Swapping side chains on a minibinder for sirohydrochlorin cobaltochelatase

The starting design is an 82-residue minibinder that lays its second and third helices against sirohydrochlorin cobaltochelatase from a Candidatus Lokiarchaeota archaeon. All structures and outcomes here are model predictions, not experimental results.

Target: MKIVIVLAMHGMPPNDFPQKETLDYFMLHSRLENMPGPPSPKMQQQYAELDSKMRNWPRTKENDQYYLTSNEIATVLSNQTSHKVVVGFNEFCSPSLDEAFEEALQLNPDKIIVVTPMMTQGGEHSEKDIPEAIERAKKKNPNIKFSYVWPFDISKIAVFLAEQIKEYY

Starting design: QNFLGLSEEEVERLRRSLEEFGRRNGIDELSNVDFSDPETFKEQILSIARKYMASDGGNSEAVMKLFRIVDKAYQIRERRQQ

The binder's Leu46, Met64, Phe67 and Tyr74 follow a target helix bearing nonpolar Leu23, Phe26 and Met27. Binder Asp71 pairs with target Arg31, while binder Arg50, Met53 and Ser60 reach neighboring loops. Each step alters the parent, meaning the best design so far, and is compared with it.

Step 1. With S60T and R68L, is binding to the target tightened or loosened?

Prediction: Much tightened, by the look of it. Binder Thr60 keeps serine's hydrogen bond to target His10 and, with its extra methyl group, packs against His10 and Phe92. Binder Leu68 gives up hydrogen bonds to target Ser30 and Asn34 but still touches Asn34, and binder Val70 now meets target Met27. Better packing may explain the gain, though neither swap is tested alone. Both carry forward.

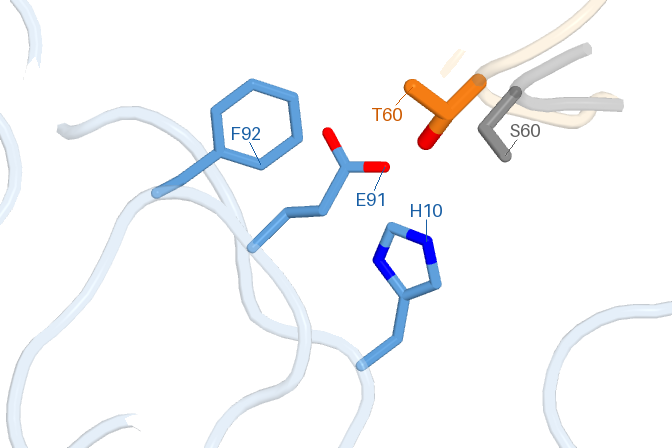
S60T beside target His10, Glu91 and Phe92, with the old side chain gray, the new one orange and target residues blue. Only one of the repeated predictions is pictured each time, with dashes for its possible hydrogen bonds; the description keeps to bonds found in a majority of the models.

Step 2. Is binding to the target enhanced by the M64L variant?

Prediction: No, greatly diminished. On the binder's third helix, Met64 lies against target Phe26 and His29. Leucine trades Phe26 for packing with Ser30 and Glu33. Although binder Val63 picks up Phe26, branched leucine probably fits this site less well than flexible methionine. The parent stays.

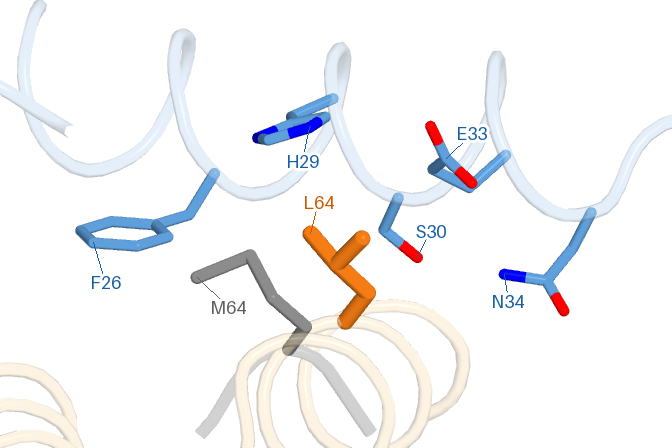
M64L among target Phe26, His29, Ser30, Glu33 and Asn34.

Step 3. Is K42Y with E78D deleterious to binding of the target?

Prediction: Yes, severely. In the parent, Lys42 rests on target Gln19 and Leu23, while binder Glu78 only grazes target Arg31. The variant cannot be placed reliably, so contacts cannot show whether the bulky ring or the shorter acid is responsible. Both are dropped.

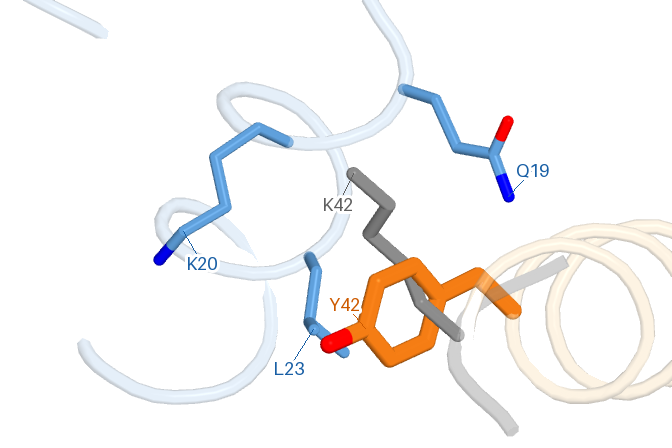
K42Y near target Gln19, Lys20 and Leu23.

Step 4. Would E39Q, E43I and D71E hurt the binder's grip on the target?

Prediction: Yes, they would weaken it sharply. Binder Glu39 and Glu43 have little or no target contact, whereas Asp71 touches target Met27 and forms a salt bridge with Arg31. Lengthening that acid is a plausible cause, but there is no dependable pose to check. None is kept.

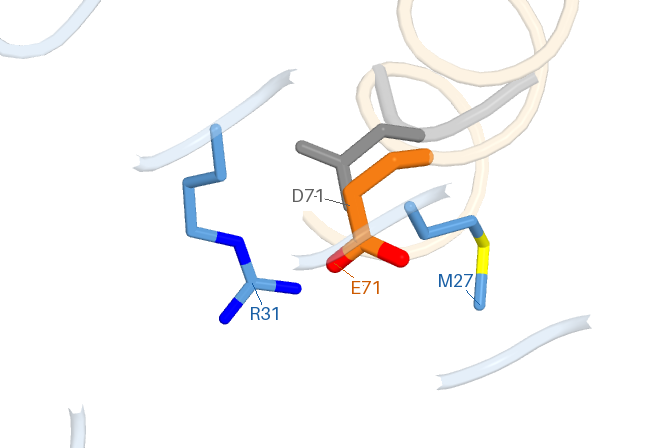
D71E, overlaid on the parent's pose, with target Met27 and Arg31.

Step 5. With R50H and D71E, is binding tightened or loosened?

Prediction: Loosened a great deal, it seems. Binder Arg50 hydrogen-bonds to the backbone of target Pro14 and lies against Asn15, a reach histidine may lack. The variant's placement is uncertain. A second loss involving D71E casts suspicion on that swap without isolating it. The parent stands.

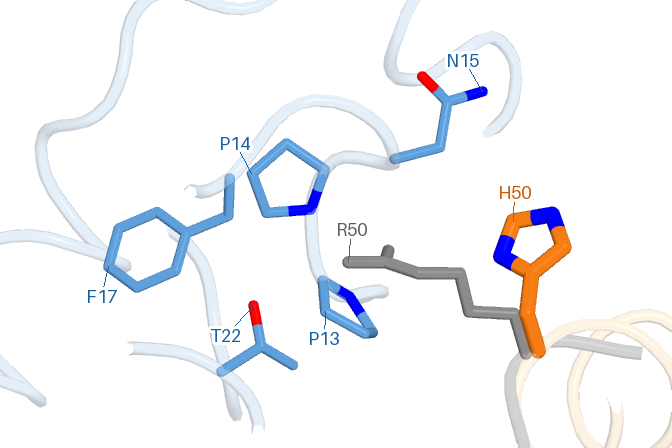
R50H, overlaid on the parent's pose, with target Pro13, Pro14, Asn15 and Thr22.

Step 6. Is binding enhanced by the variant carrying E61K and F67M?

Prediction: No, much diminished. Binder Lys61 replaces a like-charge encounter with target Glu124 by a salt bridge. However, binder Phe67 spans target Leu23, Phe26 and Met27, and methionine keeps only Phe26. The lost packing apparently outweighs any benefit from charge. The pair is discarded.

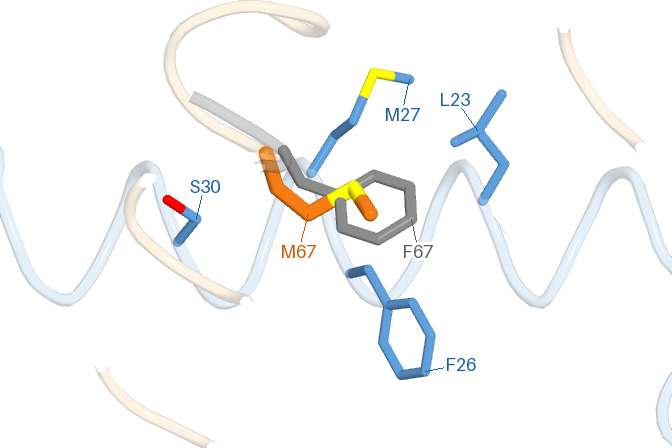
F67M facing target Leu23, Phe26, Met27 and Ser30.

Step 7. Are G58E, E61K and Q75R together deleterious to binding?

Prediction: No; they are advantageous. Binder Glu58 reaches target Gly123, where glycine had no lasting contact. Binder Lys61 forms salt bridges with target Glu91 and Asp129, suggesting that this acidic patch suits a positive charge. The set gains even though binder Arg75 sits near the like-charged target Arg31 and binder Thr60 loses its hydrogen bond to target His10. Their contributions cannot be separated, and all three swaps join the parent.

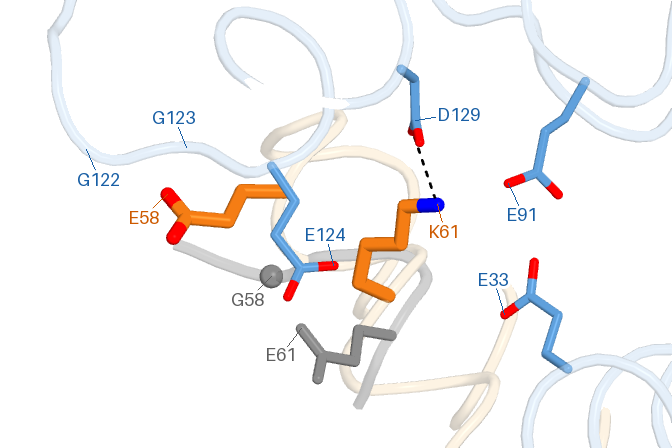
E61K and G58E with target Glu91, Gly123, Glu124 and Asp129.

Step 8. Would the K42H variant hurt the binder's grip?

Prediction: Yes, it would weaken binding. On the binder's second helix, histidine touches target Gln19 and Leu23 just as lysine does, while binder Lys61 exchanges target Asp129 for Glu124. These contacts do not explain the decline. Lysine is retained.

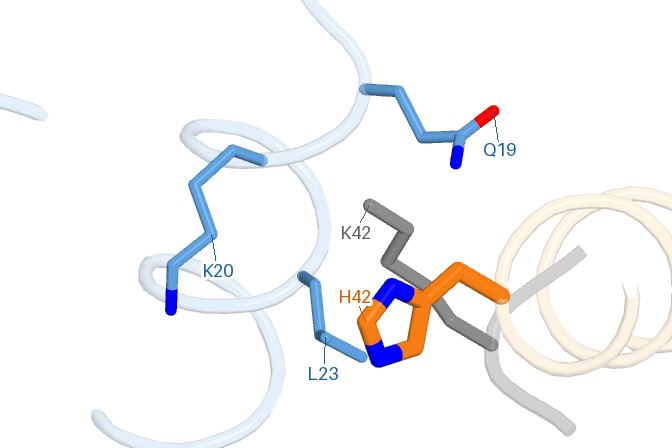
K42H near target Gln19, Lys20 and Leu23.

Step 9. With L46M and M64Y, is binding tightened or loosened?

Prediction: Loosened, by the look of it. Binder Met46 keeps leucine's contacts with target Thr22, Leu23 and Phe26 but loses Gln19. Binder Tyr64 preserves methionine's contacts, adding target Phe92 and a hydrogen bond to Glu91. Perhaps accommodating the ring has a cost, but the contacts leave the cause unclear. Neither swap is kept.

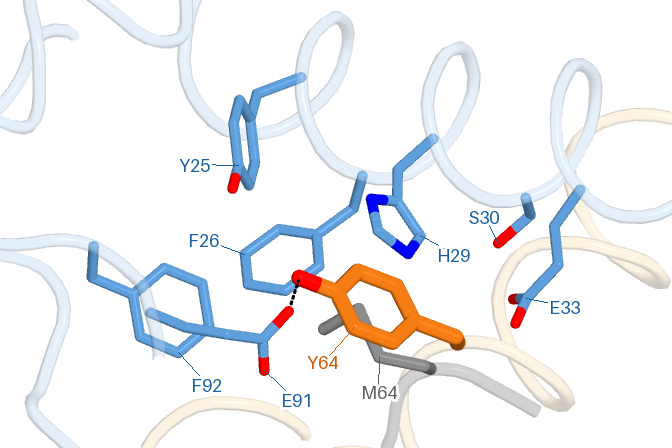
M64Y among target Phe26, His29, Ser30, Glu91 and Phe92.

Step 10. Is binding enhanced by the F67Q variant?

Prediction: No, greatly diminished. A polar amide replaces the binder ring that covers target Leu23, Phe26 and Met27, and no trustworthy pose emerges. Glutamine is probably a poor partner for so oily a patch. The parent is unchanged.

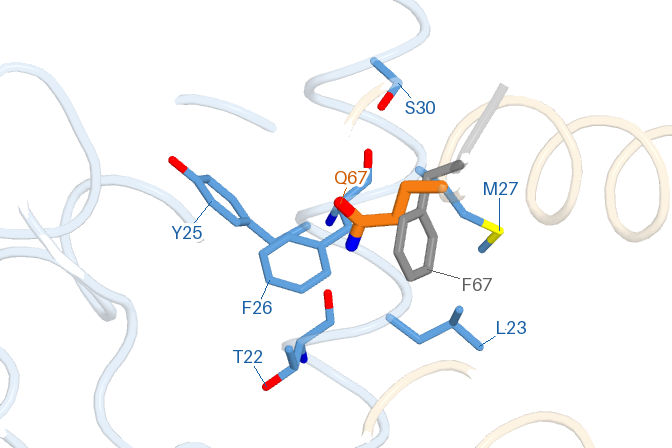
F67Q, overlaid on the parent's pose, with target Leu23, Phe26 and Met27.

Step 11. Is G57P deleterious to binding of the target?

Prediction: No; it is advantageous. Binder Gly57, early in the third helix, merely brushes target His10 and Met118. Proline nestles against both and against target Tyr66, and a backbone hydrogen bond to His10 appears. Its ring likely fills spare room and may also steady the backbone. G57P carries forward.

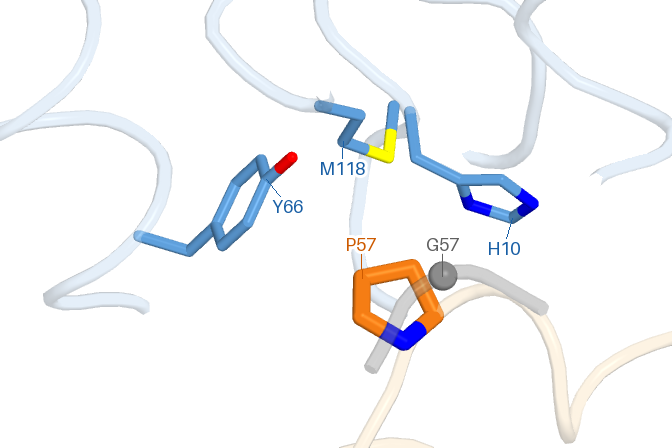
G57P beside target His10, Tyr66 and Met118.

Step 12. Would the V70N variant hurt the binder's grip?

Prediction: Yes, it would weaken it greatly. Binder Val70 sits against target Met27, which asparagine scarcely reaches, and binder Tyr74 also loses target Leu23. A polar group seems to unsettle this nonpolar cluster. Valine stays.

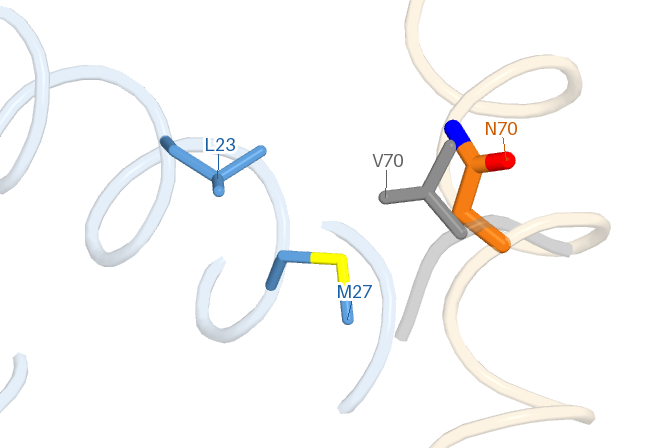
V70N near target Leu23 and Met27.

Step 13. With E43D, M53L and F67L, is binding tightened or loosened?

Prediction: Much loosened, apparently. Binder Asp43 gains a hydrogen bond to target Gln19, but binder Leu53 loses methionine's contact with target Phe92, and binder Leu67 loses phenylalanine's with target Leu23. The new bond probably cannot repay the thinner packing. All three are dropped.

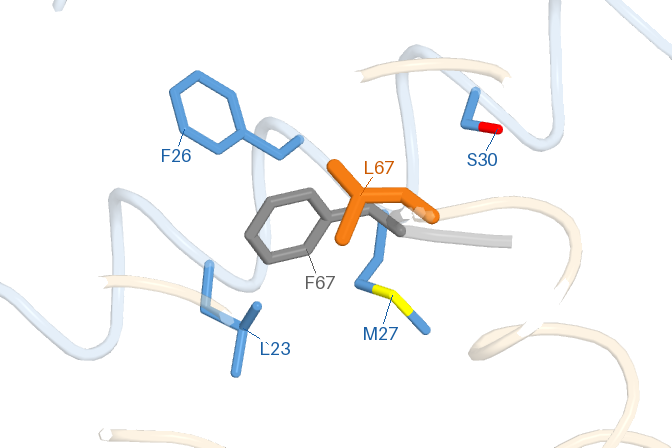
F67L facing target Leu23, Phe26, Met27 and Ser30.

Step 14. Is binding enhanced by the variant carrying P57Q, L68S and D71R?

Prediction: No, diminished. Binder Gln57 keeps proline's packing partners but lacks the backbone hydrogen bond to target His10. Binder Ser68 bonds to target Ser30 through the backbone but no longer reaches Asn34. Binder Arg71 turns the salt bridge with target Arg31 into a meeting of positive charges. Any of these could contribute, and the parent stands.

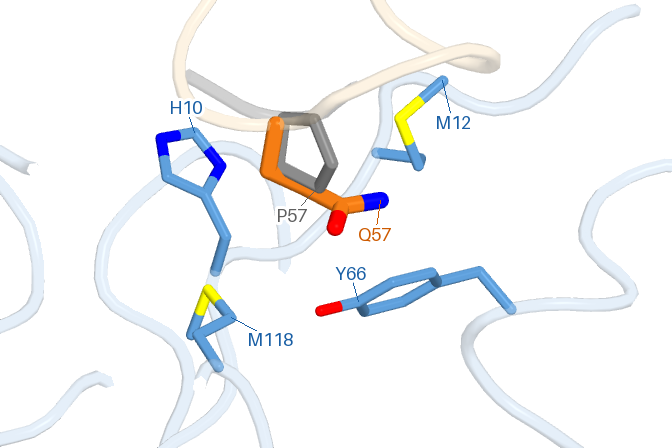
P57Q beside target His10, Met12, Tyr66 and Met118.

Step 15. Is F67M alone deleterious to binding?

Prediction: Yes, deleterious. Binder Met67 touches target Leu23 and Phe26 but misses Met27. Being nonpolar seems insufficient here without the breadth of the aromatic ring. The swap is not kept.

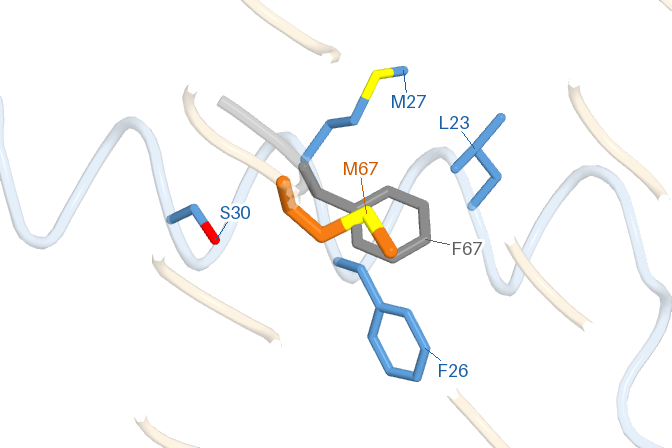
F67M with target Leu23, Phe26, Met27 and Ser30.

The best design comes from step 11. It carries G57P, G58E, S60T, E61K, R68L and Q75R, and is predicted with a confident interface to bind far better than the start.

Final design: QNFLGLSEEEVERLRRSLEEFGRRNGIDELSNVDFSDPETFKEQILSIARKYMASDPENTKAVMKLFLIVDKAYRIRERRQQ

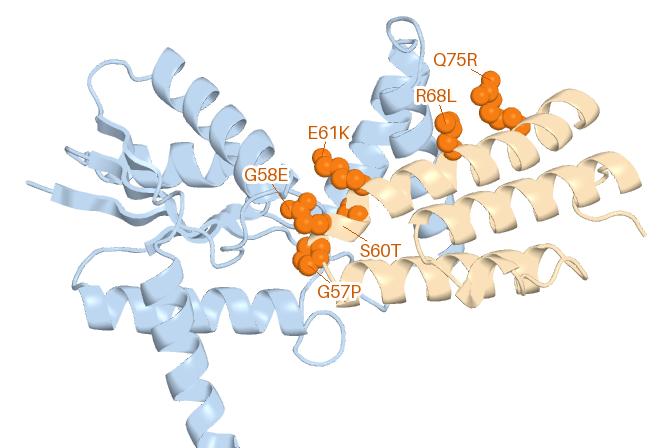
The whole final complex, with the target pale blue, the binder pale orange and side chains that differ from the start as orange spheres.

The predictions favor broad nonpolar cover for target Leu23, Phe26 and Met27. On the binder, that means aromatic Phe67, flexible Met64 and compact Val70, supported by Leu46, Met53 and Tyr74. Near target His10, they favor binder Pro57 over glycine. Binder Thr60 and Leu68 are supported only as a pair.

Around this core, the favored design sets binder Lys61 against target Glu124 and Asp129, binder Asp71 against target Arg31, and binder Lys42 along target Gln19 and Leu23. The binder's Arg50 and Glu58 hydrogen-bond to the target's backbone, though Glu58, like Lys61, shows a benefit only within a group. The predictions argue against polar amides at binder positions 67 and 70, nonaromatic replacements at 67, leucine at 64 and histidine at 42, and, less certainly, against lengthening Asp71 or reversing its charge.